Variants of a helical minibinder against a dinitrogenase iron-molybdenum cofactor biosynthesis protein

The target, a dinitrogenase iron-molybdenum cofactor biosynthesis protein from Coriobacteriia, has the sequence: MRIAVACQGLDVAPRFARSSSFMCYRVDRGMFADCQNMPNLSFPPAQLAQVLKDLDVSVMIVNRIDPTSETALKAAGIEVQAGYTGTASAAARTYIGRTLSGTHEELEAS

The starting design, a minibinder of 74 residues, has the sequence: HLTPEEKAKLLDQSKSNYKAYKKLHELSAAIVKSLVETGQGGSPELQAEMQQILVEIAANVQMYKDKIEALEAM

This is the structural model for those sequences.
């Protein structure tokens, strides 16, 4: 599966609609296996959501998101996780750590 | 230098990236074509920008294809 972070530069975009790209992290056994940078081609929300779904993205991590975009993502079966800030990689790690609750051996473990 | 385990991990990552960027290119190119054909492609300048982005995605496809071939030759 993949989780995506809506980005402006290297950081979570303050608003989803202002994203310059989406960082799509492949998660394997609670760890990041690889990532792809998907440039924002400014597609309408339904077509964007379909591309993300077809790339096996199941979660979109955002700070703030407009209702139209949120509805389109959810309609495609993509979970929206709002209220994230900081770098894209840190936001993705925070989500994975929160979802895996109490396990630290699979994400950022030393 | 590479252990069999390290080679397998790099190969898995490269194959994953290749498949993802190839699919991204195919889906994005089809959507761009549809937007242009239905009058939703915007200005000629915006359409040129979309085409430039598609070229960049295709470059990633080729880069990971080359990386897979290099790893398989090791």
């Amino acid at each position: 599966m993949r989780i995506a972070v809506a980005c402006q530069g290297l950081d979570v975009a303050p608003r989803f609609a202002r994203s310059s790209s989406f960082m799509c992290y492949r998660v394997d056994r609670g760890m990041f296996a690889d990532c792809q940078n998907m440039p924002n081609l400014s597609f309408p929300p339904a077509q964007l959501a379909q591309v993300l779904k077809d790339l096996d993205v199941s979660v979109m991590i955002v700070n703030r998101i407009d209702p139209t975009s949120e509805t389109a993502l959810k309609a495609a079966g993509i979970e929206v996780q709002a209220g994230y800030t900081g770098t894209a990689s840190a936001a993705a790690r925070t989500y994975i750590g929160r979802t895996l609750s109490g396990t630290h051996e699979e994400l950022e473990a030393s | 230098h590479l252990t069999p385990e390290e080679k397998a991990k790099l190969l898995d990552q490269s194959k994953s990236n290749y498949k993802a960027y190839k699919k991204l290119h195919e889906l994005s190119a089809a959507i761009v074509k549809s937007l242009v054909e239905t009058g939703q492609g915007g200005s000629p300048e915006l359409q040129a920008e979309m085409q430039q982005i598609l070229v960049e995605i295709a470059a990633n496809v080729q880069m990971y294809k080359d990386k897979i071939e290099a790893l398989e030759a090791m």

The site runs from polar to nonpolar. At one end, the target's strands present Arg2, Arg26, Asp34 and Gln36. In the middle, Cys24 and Met38 lie near a helix bearing Val51, Asp54 and Leu55. At the other end, Pro39 leads into a loop that displays Leu41, Phe43 and Pro44. The binder's first helix spans the site, from Asp12 at the polar end to Leu35 at the loop, while Met50, Ile53 and Ile57 of its second helix cover target Pro39 and Leu41. All structures here are computed models, and the binding outcomes are predicted from them, not measured.

The first mutant, A20K, has a far lower predicted affinity than the starting design, which remains the incumbent, or best design so far. Binder Ala20 rests against target Gln36. The lysine reaches a salt bridge with target Asp34, but also brings its positive charge close to target Arg2, and binder Asp12 loses its salt bridge with target Arg26. The new ion pair apparently cannot pay for the repulsion and the disturbed neighbours.

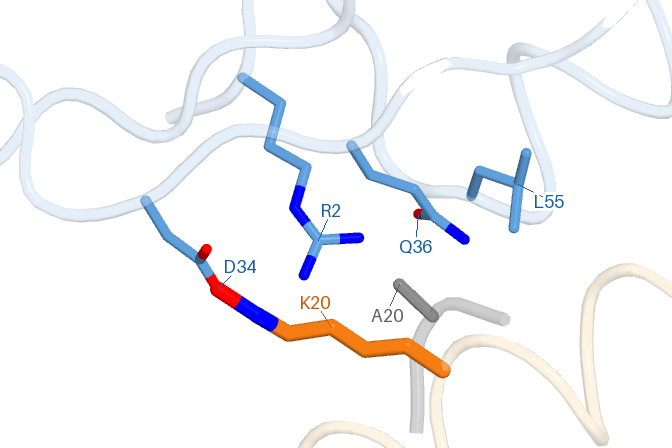
A20K beside target Arg2, Asp34, Gln36 and Leu55, with the old side chain in gray, the new one in orange and target residues in blue. Throughout, dashed lines are the polar contacts of just the one model drawn; the text goes by what most predictions agree on, which may be fewer bonds.

K23Q/I57Q is predicted to weaken binding severely. In the incumbent, Lys23 lies against target Asp54 and Leu55, and Ile57 against target Pro39. The mutant cannot be placed reliably on the target, so its contacts are unknown. Removing a positive charge near an aspartate and making a nonpolar contact polar could each be costly.

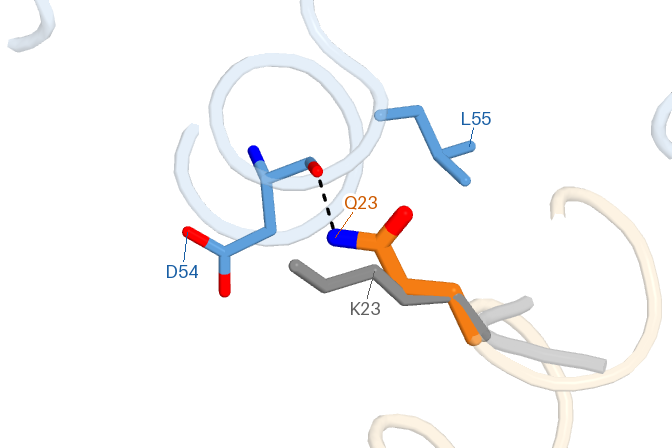
K23Q with target Asp54 and Leu55.

With Y21N the modelled interface improves, and this mutant becomes the incumbent. The tyrosine leans on target Gln36 and hydrogen bonds to the backbone of target Asn37, whereas the smaller asparagine hydrogen bonds to Gln36. Meanwhile binder Asn17 gives up its bond to that glutamine, binder Ala20 draws away from it, and binder Asp12 approaches the like charge of target Asp34. A compact amide may suit this spot better than a ring, though such mixed changes explain the gain only in part.

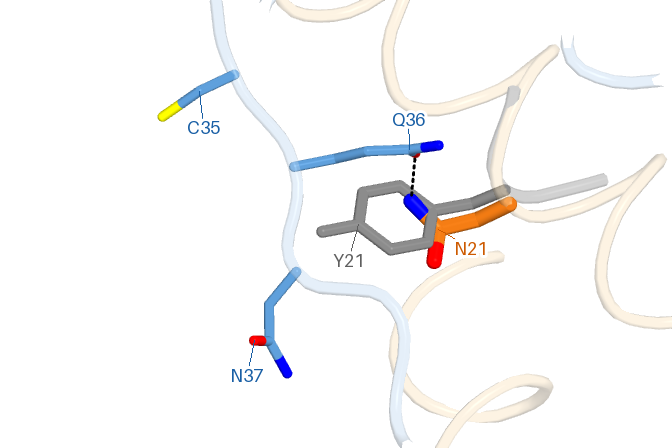
Y21N with target Cys35, Gln36 and Asn37.

Adding I53Y to the new incumbent lowers predicted affinity sharply. The tyrosine meets target Pro39 and Leu41 just as the isoleucine does, but binder Ile57 loses its hold on Pro39. The ring probably takes up too much room, displacing a neighbour without finding a new partner.

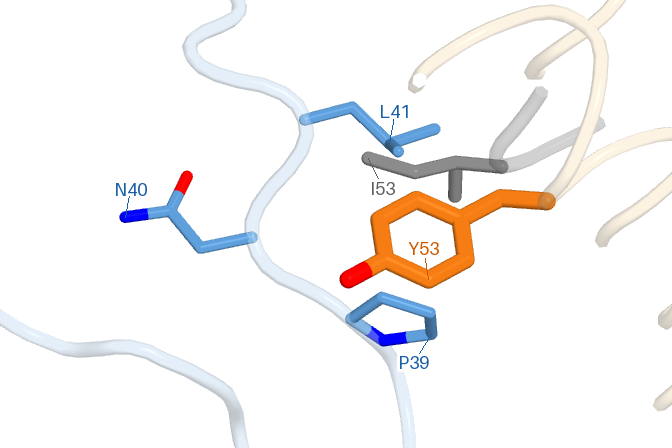
I53Y with target Pro39, Asn40 and Leu41.

M50F, one turn away, is predicted to impair binding greatly. Both side chains lie against target Leu41, and the changes elsewhere look harmless: binder Ser16 settles against target Arg26, and binder Asp12 moves away from target Asp34. The contacts do not account for so large a loss.

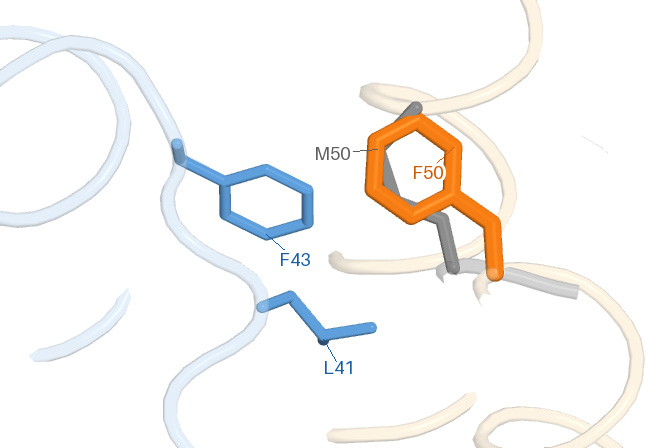
M50F with target Leu41 and Phe43.

Under Q13Y/L46Q/L54D the modelled interface deteriorates badly, and no dependable binding arrangement emerges. In the incumbent, Gln13 hydrogen bonds to the backbone of target Ala33 and touches target Asp34, Leu46 only grazes target Ser42, and Leu54 has no lasting partner on the target. Polar replacements for the leucines might unsettle the second helix, but the three mutations cannot be judged separately.

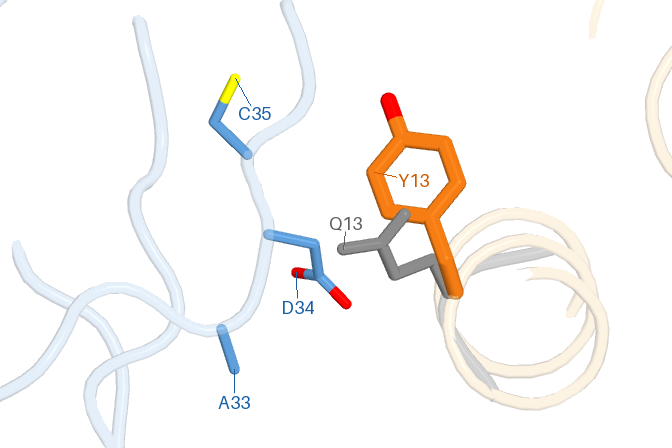
Q13Y with target Ala33, Asp34 and Cys35, the mutant laid onto the earlier design's pose.

For N17L, predicted affinity is lower. Binder Asn17 only brushes target Asp34, Cys35 and Gln36, whereas the leucine engages target Arg2 and Leu55, and the whole binder shifts. Binder Leu24 gains contact with target Phe43 and Val51, but the salt bridge to target Arg26 and the hydrogen bond to target Ala33 disappear. The added nonpolar contact seems to come at the price of the polar anchoring.

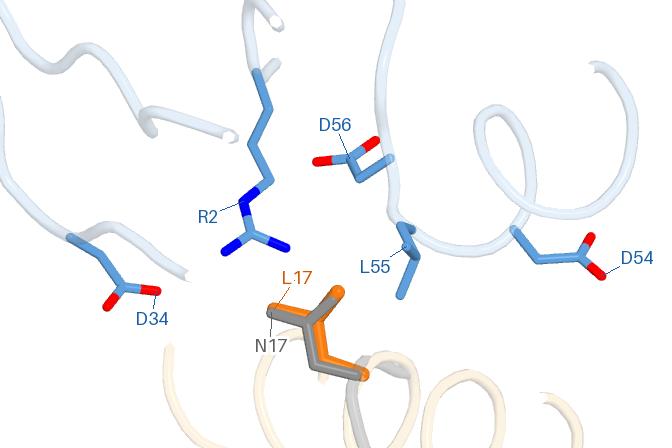
N17L with target Arg2, Asp34, Asp54, Leu55 and Asp56, the old binder laid onto the new pose.

A20F/M50R is predicted to strengthen binding, and both mutations are carried forward. Where the alanine hardly reaches the target, Phe20 nestles among target Arg2, Cys24, Gln36, Met38 and Leu55. Binder Arg50 keeps the methionine's contact with target Leu41, adds target Phe43, and hydrogen bonds to the loop backbone at Leu41 and Ser42. Binder Gln13 and Asn21 lose their hydrogen bonds. The ring plausibly fills a partly nonpolar hollow while the arginine supplies both a greasy stem and a hydrogen-bonding tip, but neither mutation is tested alone.

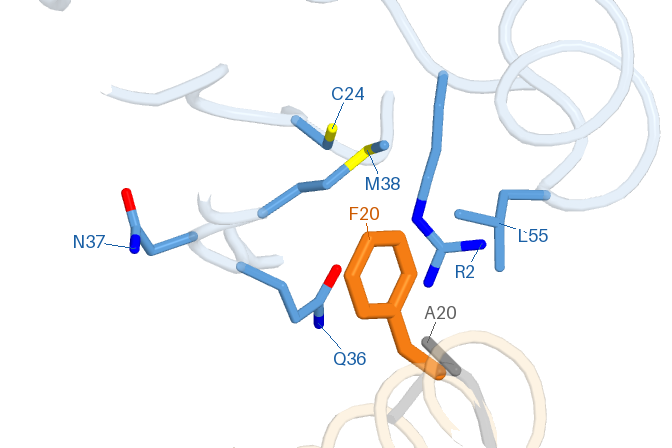
A20F with target Arg2, Cys24, Gln36, Asn37, Met38 and Leu55.

L24M/S28V/L54W leaves predicted affinity about the same, so the incumbent stands. Binder Met24 retains the leucine's contacts with target Met38 and Leu55 and adds Pro39, while binder Val28, like the serine, touches target Leu41 and Phe43. On the other side of the balance, the tryptophan loses the contact of binder Leu54 with target Leu41, and binder Ile57 leaves target Pro39. The mutations may each be tolerated, or their effects may cancel.

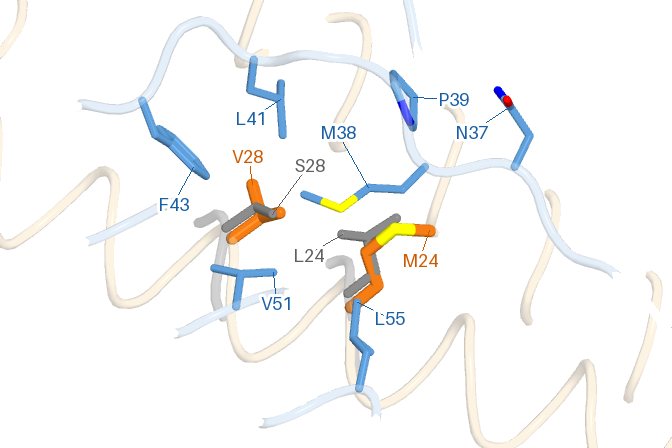
L24M and S28V with target Met38, Pro39, Leu41, Phe43 and Leu55.

Predicted affinity falls steeply with F20E/I53W. The glutamate makes only glancing contact in the hollow that the phenylalanine fills, even with target Arg2 nearby as a possible partner. Binder Trp53 still meets target Pro39 and Leu41, but binder Leu27 parts from target Val51 and binder Ser28 from Leu41. An emptied hollow and crowding at position 53 may both contribute.

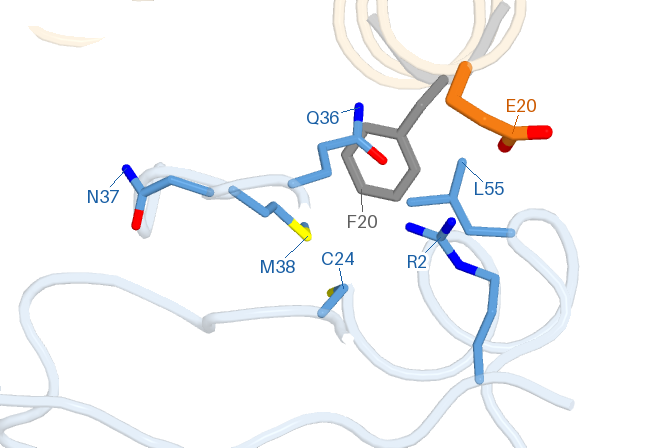
F20E with target Arg2, Cys24, Gln36, Met38 and Leu55.

F20Y/K23R/V32L is predicted to impair binding. Binder Arg23 forms a salt bridge with target Asp54 in place of the lysine's bond to its backbone, and binder Leu32 keeps the valine's contact with target Phe43. Binder Tyr20, however, gains target Asn37 while losing Cys24 and Met38. One reading is that the hydroxyl steers the ring away from those sulfur-bearing side chains, though the other mutations may share the cost.

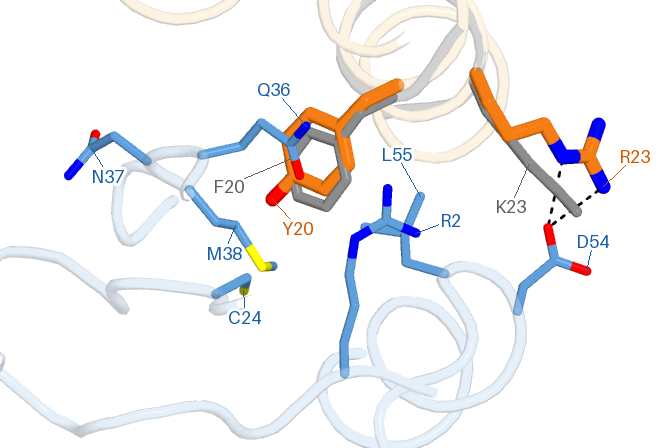
F20Y and K23R with target Cys24, Asn37, Met38, Asp54 and Leu55.

With F20L/K23S/V32W the modelled interface deteriorates greatly. Binder Leu20 reaches target Arg2 and Gln36 but no longer Cys24, Met38 or Leu55. Binder Ser23 loses the bond to target Asp54 and scarcely meets Leu55, which binder Leu27 also releases. Although binder Trp32 adds target Leu41 to its contact with Phe43, this apparently does not offset the thinner packing in the middle of the site.

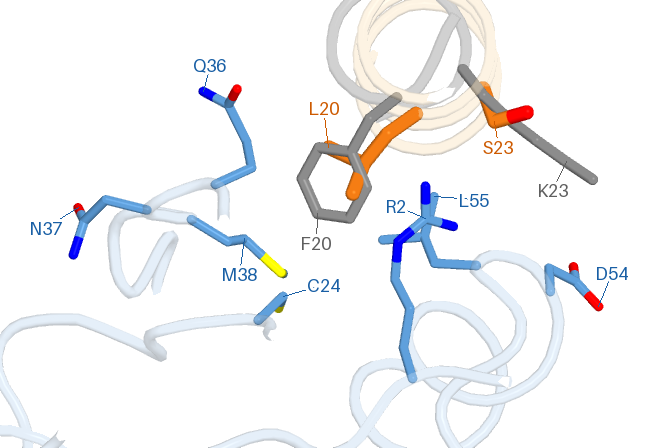
F20L and K23S with target Arg2, Cys24, Gln36, Met38, Asp54 and Leu55.

I53Y/I57K gives a far lower predicted affinity. Binder Tyr53 again keeps target Pro39 and Leu41, but Lys57 gives up the isoleucine's contact with Pro39 and finds no steady substitute. Binder Ser28 and Arg50 also fit less closely against target Leu41. Since I53Y alone is very costly in an earlier background, the lysine's share is uncertain.

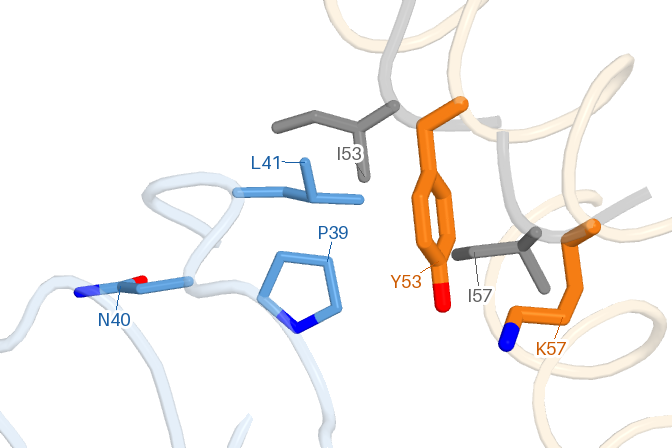
I53Y and I57K with target Pro39, Asn40 and Leu41.

S16Y/R50H is predicted to weaken binding. Binder Ser16 hydrogen bonds to target Asp34 and Gln36, and the tyrosine trades these bonds for contact with target Arg2 and Arg26. Binder His50 still touches target Leu41 and bonds to its backbone, but lacks the arginine's links to target Ser42 and Phe43. Hydrogen bonds regained by binder Gln13 and Asn21 seem insufficient compensation.

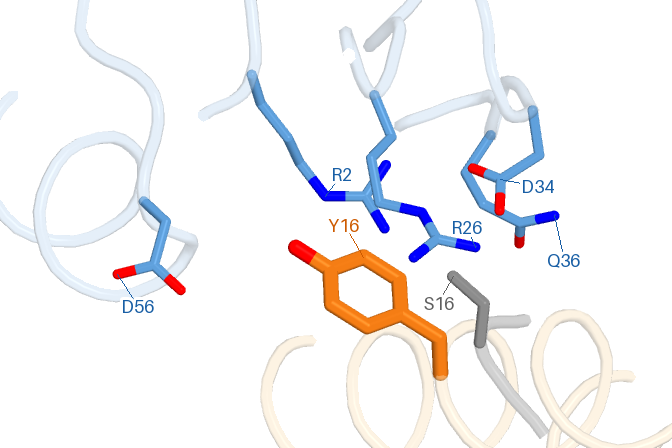
S16Y with target Arg2, Arg26, Asp34, Gln36 and Asp56.

After Q13R/K19D/M74Q, predicted binding is essentially unchanged, and the incumbent is retained. None of these binder positions holds a steady contact with the target before or after mutation, which probably explains why even a charge reversal passes with little effect.

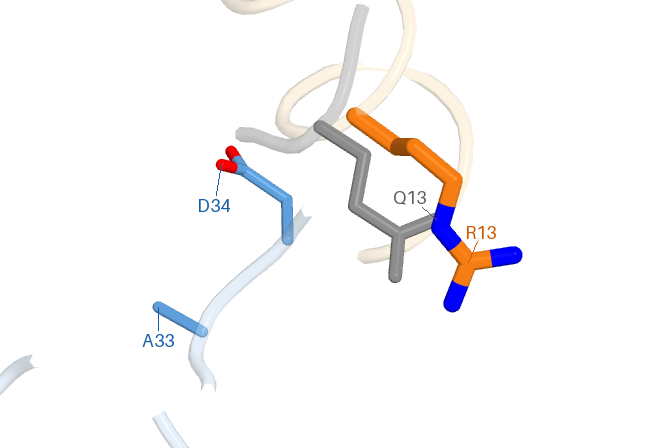
Q13R with target Ala33 and Asp34.

L24K/I31E/L46F brings a large drop in predicted affinity. Binder Lys24 keeps target Met38 and bonds to the backbone of target Asn37, but loses the leucine's contact with target Leu55. Binder Glu31 occupies the isoleucine's place against target Phe43 and Gln47, and binder Phe46 firms up a marginal contact with target Ser42. The likeliest penalty is the cost of stripping water from charged groups on largely nonpolar surfaces.

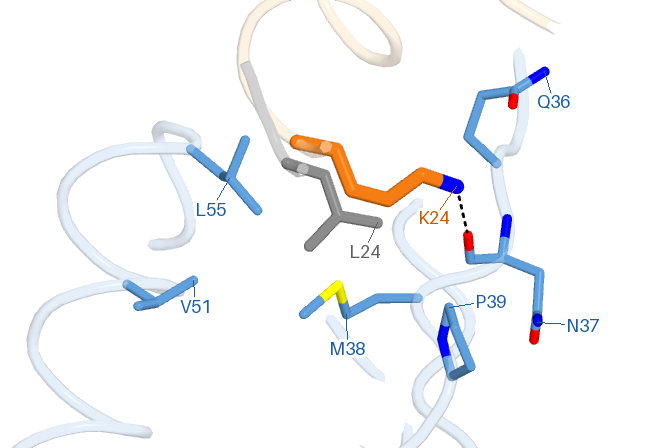
L24K with target Asn37, Met38, Pro39, Val51 and Leu55.

Q13R/N17S/I68V is predicted to improve binding and becomes the incumbent. Binder Arg13 now lies against target Asp34, where the glutamine has no steady contact. Binder Ser17 hydrogen bonds to target Gln36, as Asn17 does in the preceding incumbent, and binder position 68 stays clear of the target. A positive charge near the aspartate may help, but Q13R also appears in a mutant with no net gain, so the benefit may depend on its companions.

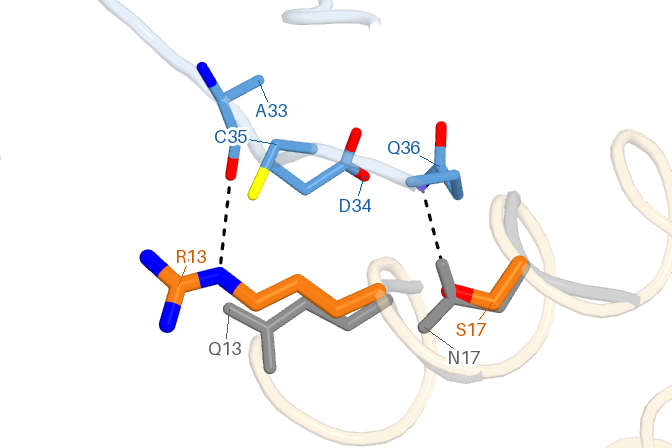
N17S and Q13R with target Ala33, Asp34, Cys35 and Gln36.

With F20L/L27Y, predicted affinity is lower. Binder Leu20 once more fails to reach target Cys24, Met38 and Leu55. Binder Tyr27 keeps target Asp54 and Leu55 but loses Val51, and binder Lys23 loses both its backbone bond to Asp54 and its contact with Leu55. Binder Tyr64 newly touches target Gln36, yet the middle of the interface again appears less well filled.

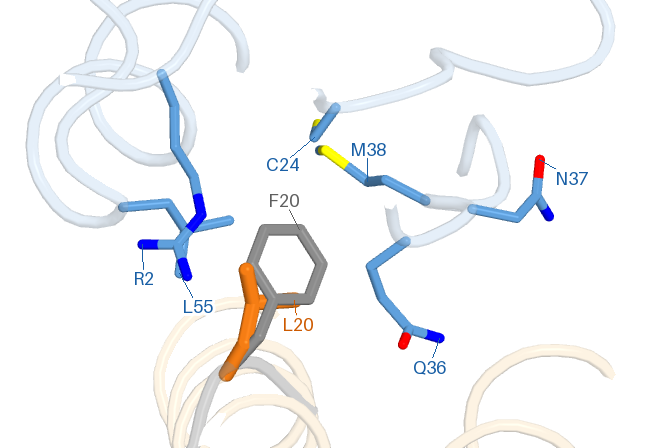
F20L with target Arg2, Cys24, Gln36, Met38 and Leu55.

The best design of the series carries Q13R/N17S/A20F/Y21N/M50R/I68V. Its interface is modelled with confidence, and its predicted affinity is far higher than that of the starting design.

Its sequence is: HLTPEEKAKLLDRSKSSYKFNKKLHELSAAIVKSLVETGQGGSPELQAERQQILVEIAANVQMYKDKVEALEAM

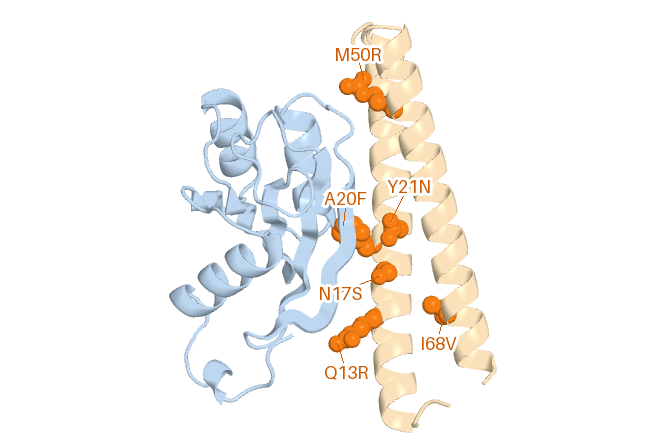
The whole final complex, with the target in pale blue, the binder in pale orange and side chains that differ from the start as orange spheres.

The predictions favor a binder that fills the middle of this site with nonpolar side chains. Phenylalanine at binder position 20 reaches target Cys24, Met38 and Leu55 together, and every mutant with lysine, glutamate, leucine or tyrosine there fares worse than its incumbent, though most carry other mutations too. Around it, the favored designs have leucine or methionine at 24, leucine at 27 and lysine at 23, which is long enough to reach target Asp54. Binder Ile31, Val32 and Leu35 continue the nonpolar face over target Phe43.

At the target's loop, the models favor arginine at binder position 50, which can bond to the backbone while lying across Leu41 and Phe43, and isoleucines at binder positions 53 and 57 over target Pro39. At the polar end they favor small polar residues at binder positions 16, 17 and 21, with binder Asp12 paired to target Arg26 and binder Arg13 accepted beside target Asp34. They count against aromatic bulk at binder position 53, phenylalanine at 50, leucine at 17, and charged side chains at 20, 24, 31 or 57, even when the change offers a new salt bridge or hydrogen bond.